# Tuning an antibody Fv against PriB

The starting design is an antibody Fv modelled against the replication restart protein PriB from Neisseria meningitidis serogroup C. The structures here are computed rather than measured, so every effect on binding is a prediction.

Target sequence: MGFNNLVSLAALIEKVFPIRYTPAGISVLDIILKHESWQKENGQQCFVQLEIPARILGRQAEEWQYRQGVYVHVEGFLAQKSRRSLMPMLRIQNIKEYKG

Starting design: VH: EVQLVESGGGLVQPGGSLRLSCAASGFTFSNLHMNWVRQAPGKGLEWVGEIKKKSNSYTTHYAESVKGRFTISRDDSKNSLYLQMNSLKTEDTAVYYCARLDDVVPFDSDKDGYGIPWGQGTTVTVSS VL: DIVMTQTPLSLSVTPGQPASISCKSSQSREAFMLDAYLNWVLQKPGQSPQRLIYEADNRDSGVPDRFSGSGSGTDFTLKISRVEAEDVGVYYCMQTAGLPTFGQGTKLEIK

Co-folded model of the target and the binder:
């Protein structure tokens, strides 16, 4: 299916979990992102807060494993955290330090 | 076949030293963090410590019960993990295992064969 | 350190009957991620430990489907739908969300 699934988010890396590896040696990093912003919804300003688990694979996982407390811009897609969970996880494709 | 083989155990007096080895085969040892886990006679499993892979600067962490007395090292060229035990106490008497504890499988993968064997263990007895 | 508490510590089961083992974590903050780091390990008599379940509810390769894991937050359960003689041993829950820690173990016996 060719349906879009793209999320762009500025957030704080609130928590970094210990880096793990697949049997094939691919690095896997789980983090919690915390987002706060003012958004306009139906003509009204709303303060929104979000904590969402996110996952980084490969070289970026190695690069970001010690960066708890850093503000970032992330791009990725949403999926269920696991097959048996309704909780969403952001599968990060790109992550960089947020510069305002 | 994935294998982990521990060696170097034996009988030692309190205050003595021993060095344990773990030979790894059947997987890319250098890509993984490694752990030591021990089991005192008739007791449960107790994590002893870990050593991270090279890209994580070989950082080590230890259980409080062994900190300052035990040192974990590795030699990736020999696929080997080591545990240097100093100032041994009678409560260090146990079977010592090397293990891979922190693998993950992406939940949408179809791969089989994720079983991760532990070694057979090597026995350390600290006794007068 | 994250403390893992198992109940019961000993379980005696008639062959063919179900068994259930509970594991509770002392970690409450960000507990919604703990299931990703929760493992079950079996040590059969005279044998080395072997992992049965990873990420709370995924069976390792070769583990019979009568074993199932479940749970979220701080509370996890391992169930055996029909206990067989080969299931005898000590079961440990273990977490790697922080420095690795094991529960005390649950000894499963056949009565």

Binder residues are marked HC (heavy chain) or LC (light chain) and numbered sequentially along each chain, not by an antibody scheme.

The HC loops gather around target Arg20 to Pro23, and CDR-H2 also reaches Glu62 and Gln65 on a target helix. CDR-L1 covers a largely nonpolar patch of target Phe17, Ile32 and Pro53, while acidic residues on both chains meet target lysine and arginine side chains. Each design is built on the reference, the best design so far, and compared with it.

## Design 1

Problem: What happens when LC Phe32 changes to Trp in CDR-L1?

Solution: Computed binding holds steady, and the start remains the reference. Both rings lie against target Ile32, Pro53 and Met87, so the larger one fits but finds no new partner.

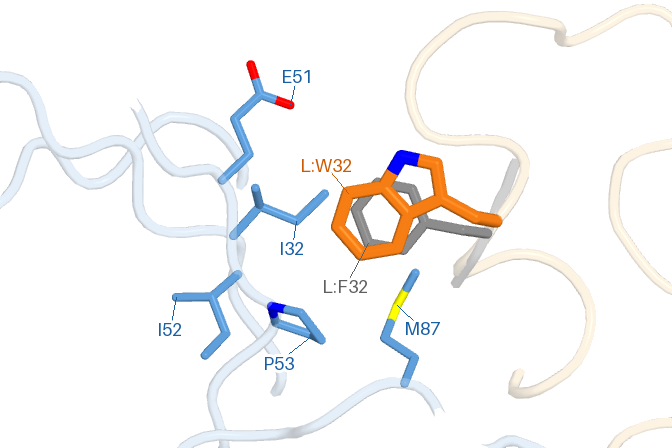
LC Phe32 to Trp, with the old side chain gray, the new one orange, and target residues including Ile32, Pro53 and Met87 blue. Dashes in these pictures mark polar contacts in a single prediction; the text counts only contacts that most of the models share.

## Design 2

Problem: How does HC Phe107 to Trp, in CDR-H3, fare?

Solution: It ranks about the same and is not kept. Tryptophan retains the contact with target Ser82 and adds neighbouring Arg83. However, HC Asp108 loses its salt bridge to target Arg91, and HC Lys111 approaches the like-charged target Arg83 and Arg84. Gains and losses may cancel.

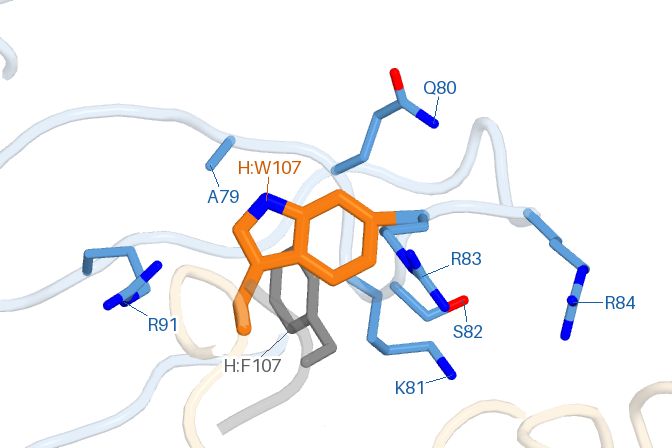
HC Phe107 to Trp beside target Ser82, Arg83 and Arg91.

## Design 3

Problem: What follows from pairing LC Glu30 to Leu with LC Phe32 to Ser in CDR-L1?

Solution: The pair is predicted to bind worse and is dropped. Leucine removes a negative charge near target Glu14, but only grazes target Lys15 and Phe17, whereas glutamate rested on Lys15 and Ile32. Serine gives up the ring's contacts with target Ile32, Pro53 and Met87. Lost nonpolar packing is a likely cause, though the two edits cannot be separated.

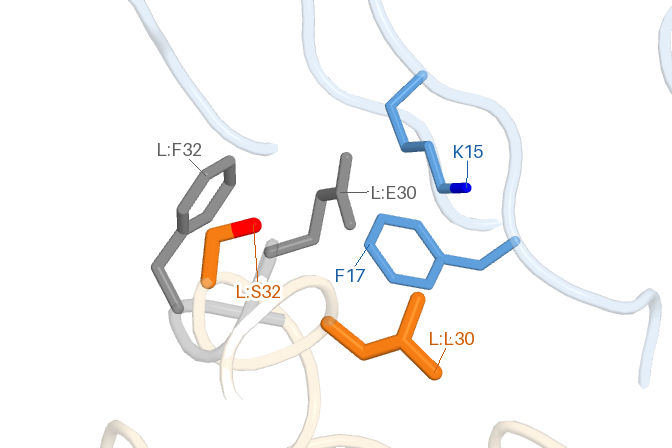
LC Glu30 to Leu and LC Phe32 to Ser near target Lys15 and Phe17, with the old binder overlaid on the new pose.

## Design 4

Problem: Where does HC His33 to Val, in CDR-H1, rank?

Solution: It ranks better and becomes the reference. Valine sits against target Tyr21, as histidine did, so that contact alone does not explain the gain. HC Lys53 adds a hydrogen bond to the backbone of target Gly25, and HC Asn56 adds one to target Glu62. Removing the ring may let CDR-H2 settle differently.

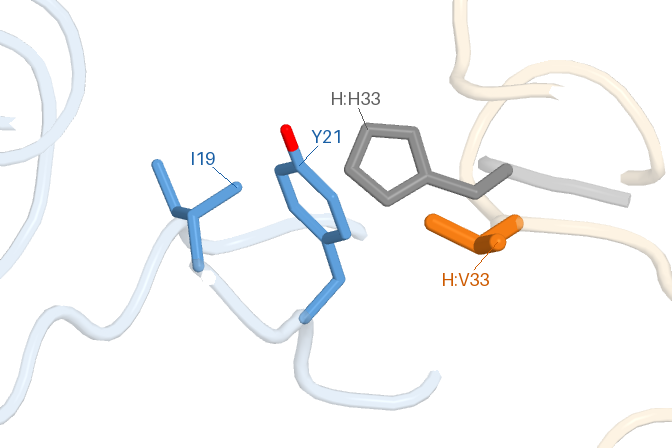
HC His33 to Val beside target Ile19 and Tyr21.

## Design 5

Problem: What is the effect of HC Asn31 to Ser in CDR-H1 together with HC Phe107 to Ser?

Solution: Computed binding is essentially unchanged, and the reference stays. HC Asn31 touched target Ala24 and Gly25 and hydrogen-bonded to the Ala24 backbone, while serine merely brushes target Tyr21 and Pro23. At HC 107, neither side chain has a lasting partner in this comparison. Both original residues appear dispensable.

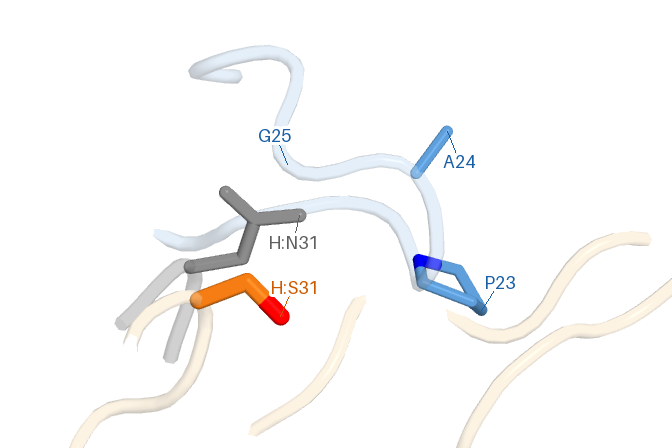
HC Asn31 to Ser near target Pro23, Ala24 and Gly25.

## Design 6

Problem: How does the Fv respond to LC Tyr37 to His in CDR-L1 plus LC Glu55 to Gln in CDR-L2?

Solution: Computed binding goes down sharply, and neither edit is kept. Tyrosine lay against target Phe17, Arg20 and Asp30 and hydrogen-bonded to Asp30. Histidine keeps that bond and the Arg20 contact but loses the other packing. Glutamine removes a negative charge that was in light contact with target Arg20. Either the smaller ring or the lost charge could contribute.

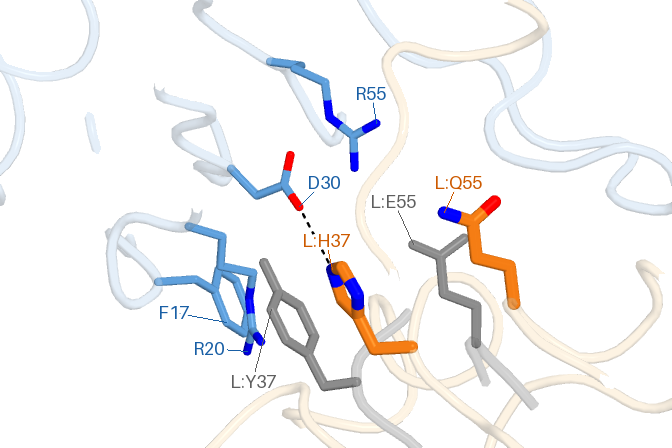
LC Tyr37 to His and LC Glu55 to Gln among target Phe17, Arg20, Asp30 and Arg55.

## Design 7

Problem: What does LC Met33 to Leu do in CDR-L1?

Solution: This design ranks worse, leaving the reference in place. Methionine spans target Phe17, Asp30, Ile32 and Pro53. Leucine keeps Phe17 and Pro53 and reaches target Lys81, but lets go of Asp30 and Ile32. Both side chains are hydrophobic, so the difference probably lies in shape, with the flexible, unbranched methionine following this surface more closely.

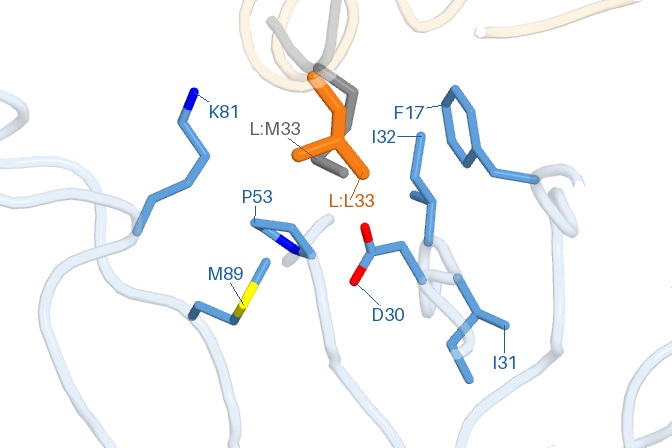
LC Met33 to Leu with target Phe17, Asp30, Ile32, Pro53 and Lys81.

## Design 8

Problem: How does LC Glu30 to Tyr compare with the reference?

Solution: It is predicted to bind better and becomes the reference, still carrying HC Val33. Glutamate placed a negative charge near target Glu14. Tyrosine instead rests against Glu14 and hydrogen-bonds to it, while preserving the contacts with target Lys15 and Ile32. The gain plausibly comes from replacing repulsion with attraction without sacrificing packing, which leucine did not manage in Design 3.

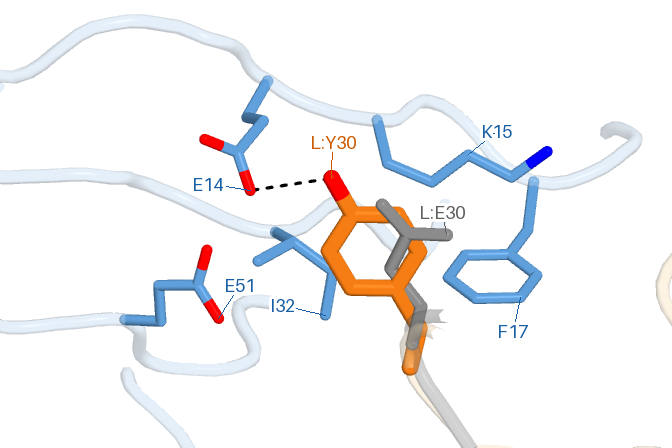
LC Glu30 to Tyr beside target Glu14, Lys15 and Ile32.

## Design 9

Problem: What results when LC Tyr37 to His accompanies LC Ala97 to Met in CDR-L3?

Solution: The combination ranks far worse and is set aside. Histidine holds only target Arg20, losing target Phe17 and Asp30, hydrogen bond included. Methionine touches Phe17 just as alanine did. Since Design 6 shares the histidine and also falls steeply, losing LC Tyr37 is the likeliest cause, although that edit is not tested alone.

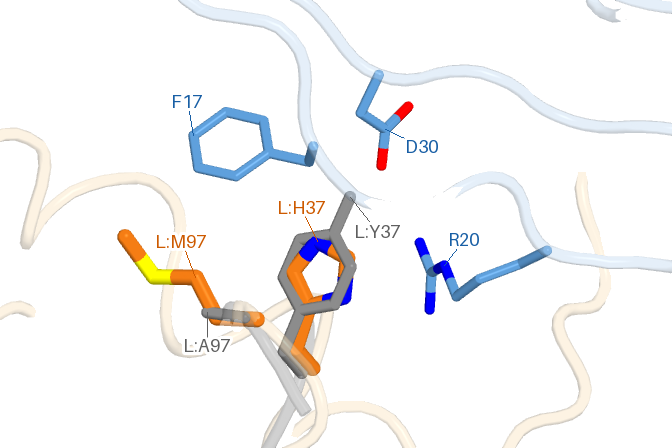
LC Tyr37 to His and LC Ala97 to Met near target Phe17, Arg20 and Asp30.

## Design 10

Problem: How do HC Arg100 to Phe in CDR-H3 and LC Ala36 to Glu in CDR-L1 fare together?

Solution: They rank level with the reference and are not carried forward. HC Arg100 only skimmed target Pro23, and phenylalanine makes no consistent contact. LC Glu36 keeps the backbone hydrogen bond to target Arg20 and adds salt bridges to target Arg55 and Lys81. These bring no evident net benefit, perhaps because charged groups must shed water to pair, or because the HC edit offsets them.

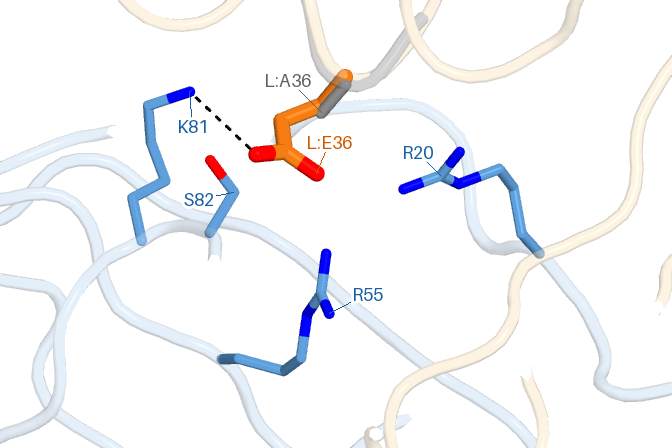
LC Ala36 to Glu with target Arg20, Arg55 and Lys81.

## Design 11

Problem: What comes of LC Asp57 to Glu in CDR-L2?

Solution: Predicted binding is about the same, so the reference stands. Either acid lies against target Arg84 and forms a salt bridge with it. The longer glutamate also hydrogen-bonds to the backbone of target Arg83, without a clear advantage.

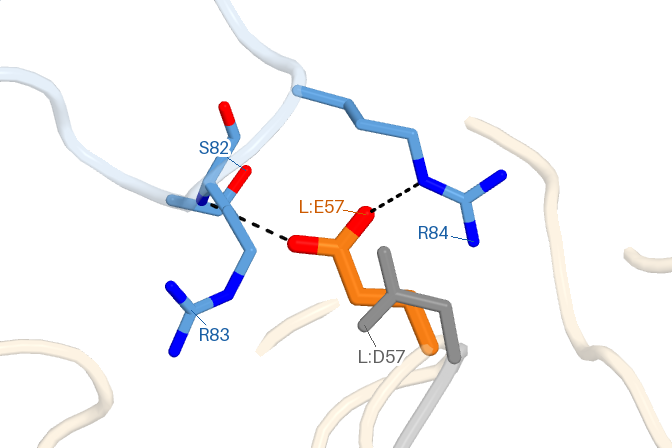
LC Asp57 to Glu beside target Ser82, Arg83 and Arg84.

## Design 12

Problem: With LC Tyr30 now present, what do HC Asn31 to Ser and HC Phe107 to Ser do?

Solution: Again the rank hardly moves, and the edits are left out. HC Ser31 loses the hydrogen bond to the backbone of target Ala24, and HC Ser107 loses a glancing contact with target Arg91. Tolerance in two backgrounds suggests that these side chains contribute little.

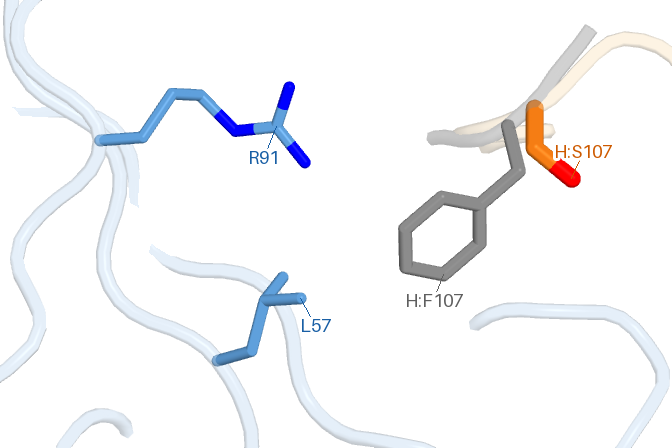
HC Phe107 to Ser near target Leu57 and Arg91.

## Design 13

Problem: What happens with HC Lys111 to Leu in CDR-H3 and LC Asp57 to Trp?

Solution: Computed binding stays roughly level, and the reference is retained. Neither residue at HC 111 engages the target consistently. Tryptophan still leans on target Arg84 but cannot form the salt bridge. That bridge may matter little, or contact between the ring and the arginine may compensate.

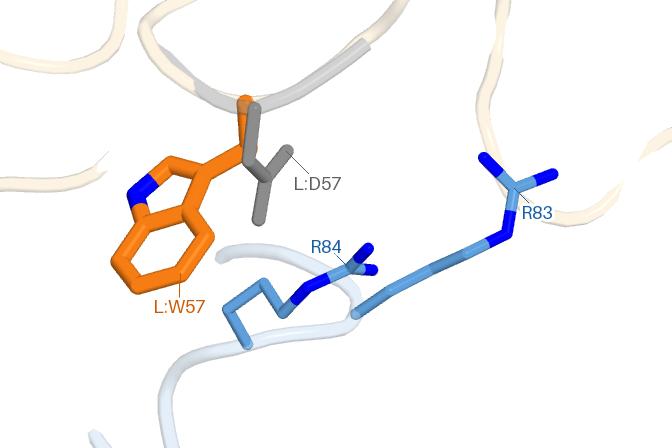
LC Asp57 to Trp beside target Arg83 and Arg84.

## Design 14

Problem: Where does HC Val33 to Glu rank when combined with HC Asp108 to Glu in CDR-H3?

Solution: Computed binding goes up, and both edits enter the reference. HC Glu33 lies against target Tyr21, as valine did. HC Asp108 scarcely reached target Arg83, whereas glutamate, one carbon longer, forms a salt bridge with it. The extra reach is a plausible explanation, but neither edit can be credited alone.

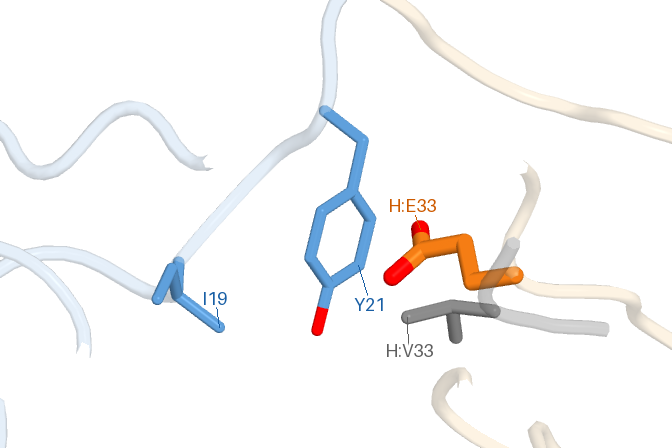
HC Val33 to Glu beside target Ile19 and Tyr21.

## What the predictions favor

Design 14 is the best overall. It ranks far better than the start, and its interface is modelled with confidence. Its net edits are HC His33 to Glu, HC Asp108 to Glu and LC Glu30 to Tyr.

Final design: VH: EVQLVESGGGLVQPGGSLRLSCAASGFTFSNLEMNWVRQAPGKGLEWVGEIKKKSNSYTTHYAESVKGRFTISRDDSKNSLYLQMNSLKTEDTAVYYCARLDDVVPFESDKDGYGIPWGQGTTVTVSS VL: DIVMTQTPLSLSVTPGQPASISCKSSQSRYAFMLDAYLNWVLQKPGQSPQRLIYEADNRDSGVPDRFSGSGSGTDFTLKISRVEAEDVGVYYCMQTAGLPTFGQGTKLEIK

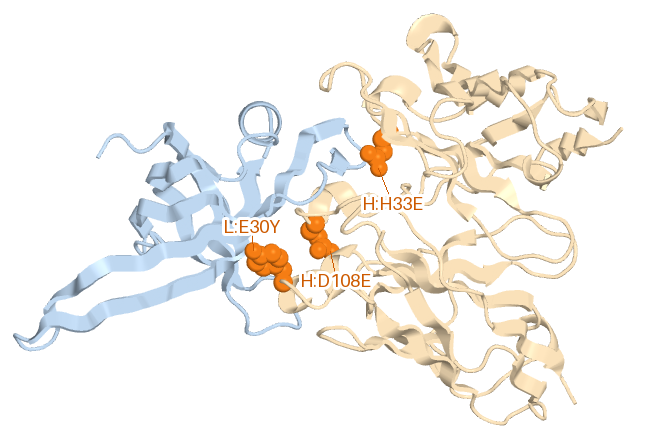
The whole final complex, with the target pale blue, the binder pale orange and side chains that differ from the start as orange spheres.

The predictions favor a CDR-L1 that closely covers target Phe17, Asp30, Ile32 and Pro53. That means tyrosine at LC 37 to pack and hydrogen-bond, methionine at LC 33, and probably an aromatic ring at LC 32. At LC 30, tyrosine suits target Glu14 better than another acid does.

In the best model, HC Val104 pairs its backbone with that of target Tyr21, and CDR-H2 hydrogen-bonds to the target helix, though no edit tests these residues. Against Tyr21, HC 33 ranks better as valine than as histidine, and better again as glutamate when HC Glu108 is also present to reach target Arg83.

The predictions argue against shrinking the CDR-L1 aromatics, swapping LC Met33 for leucine, or leaving a negative charge beside target Glu14. HC 31, HC 107 and LC 57 tolerate the edits tried, but added contacts at the latter two bring no clear rise in computed binding.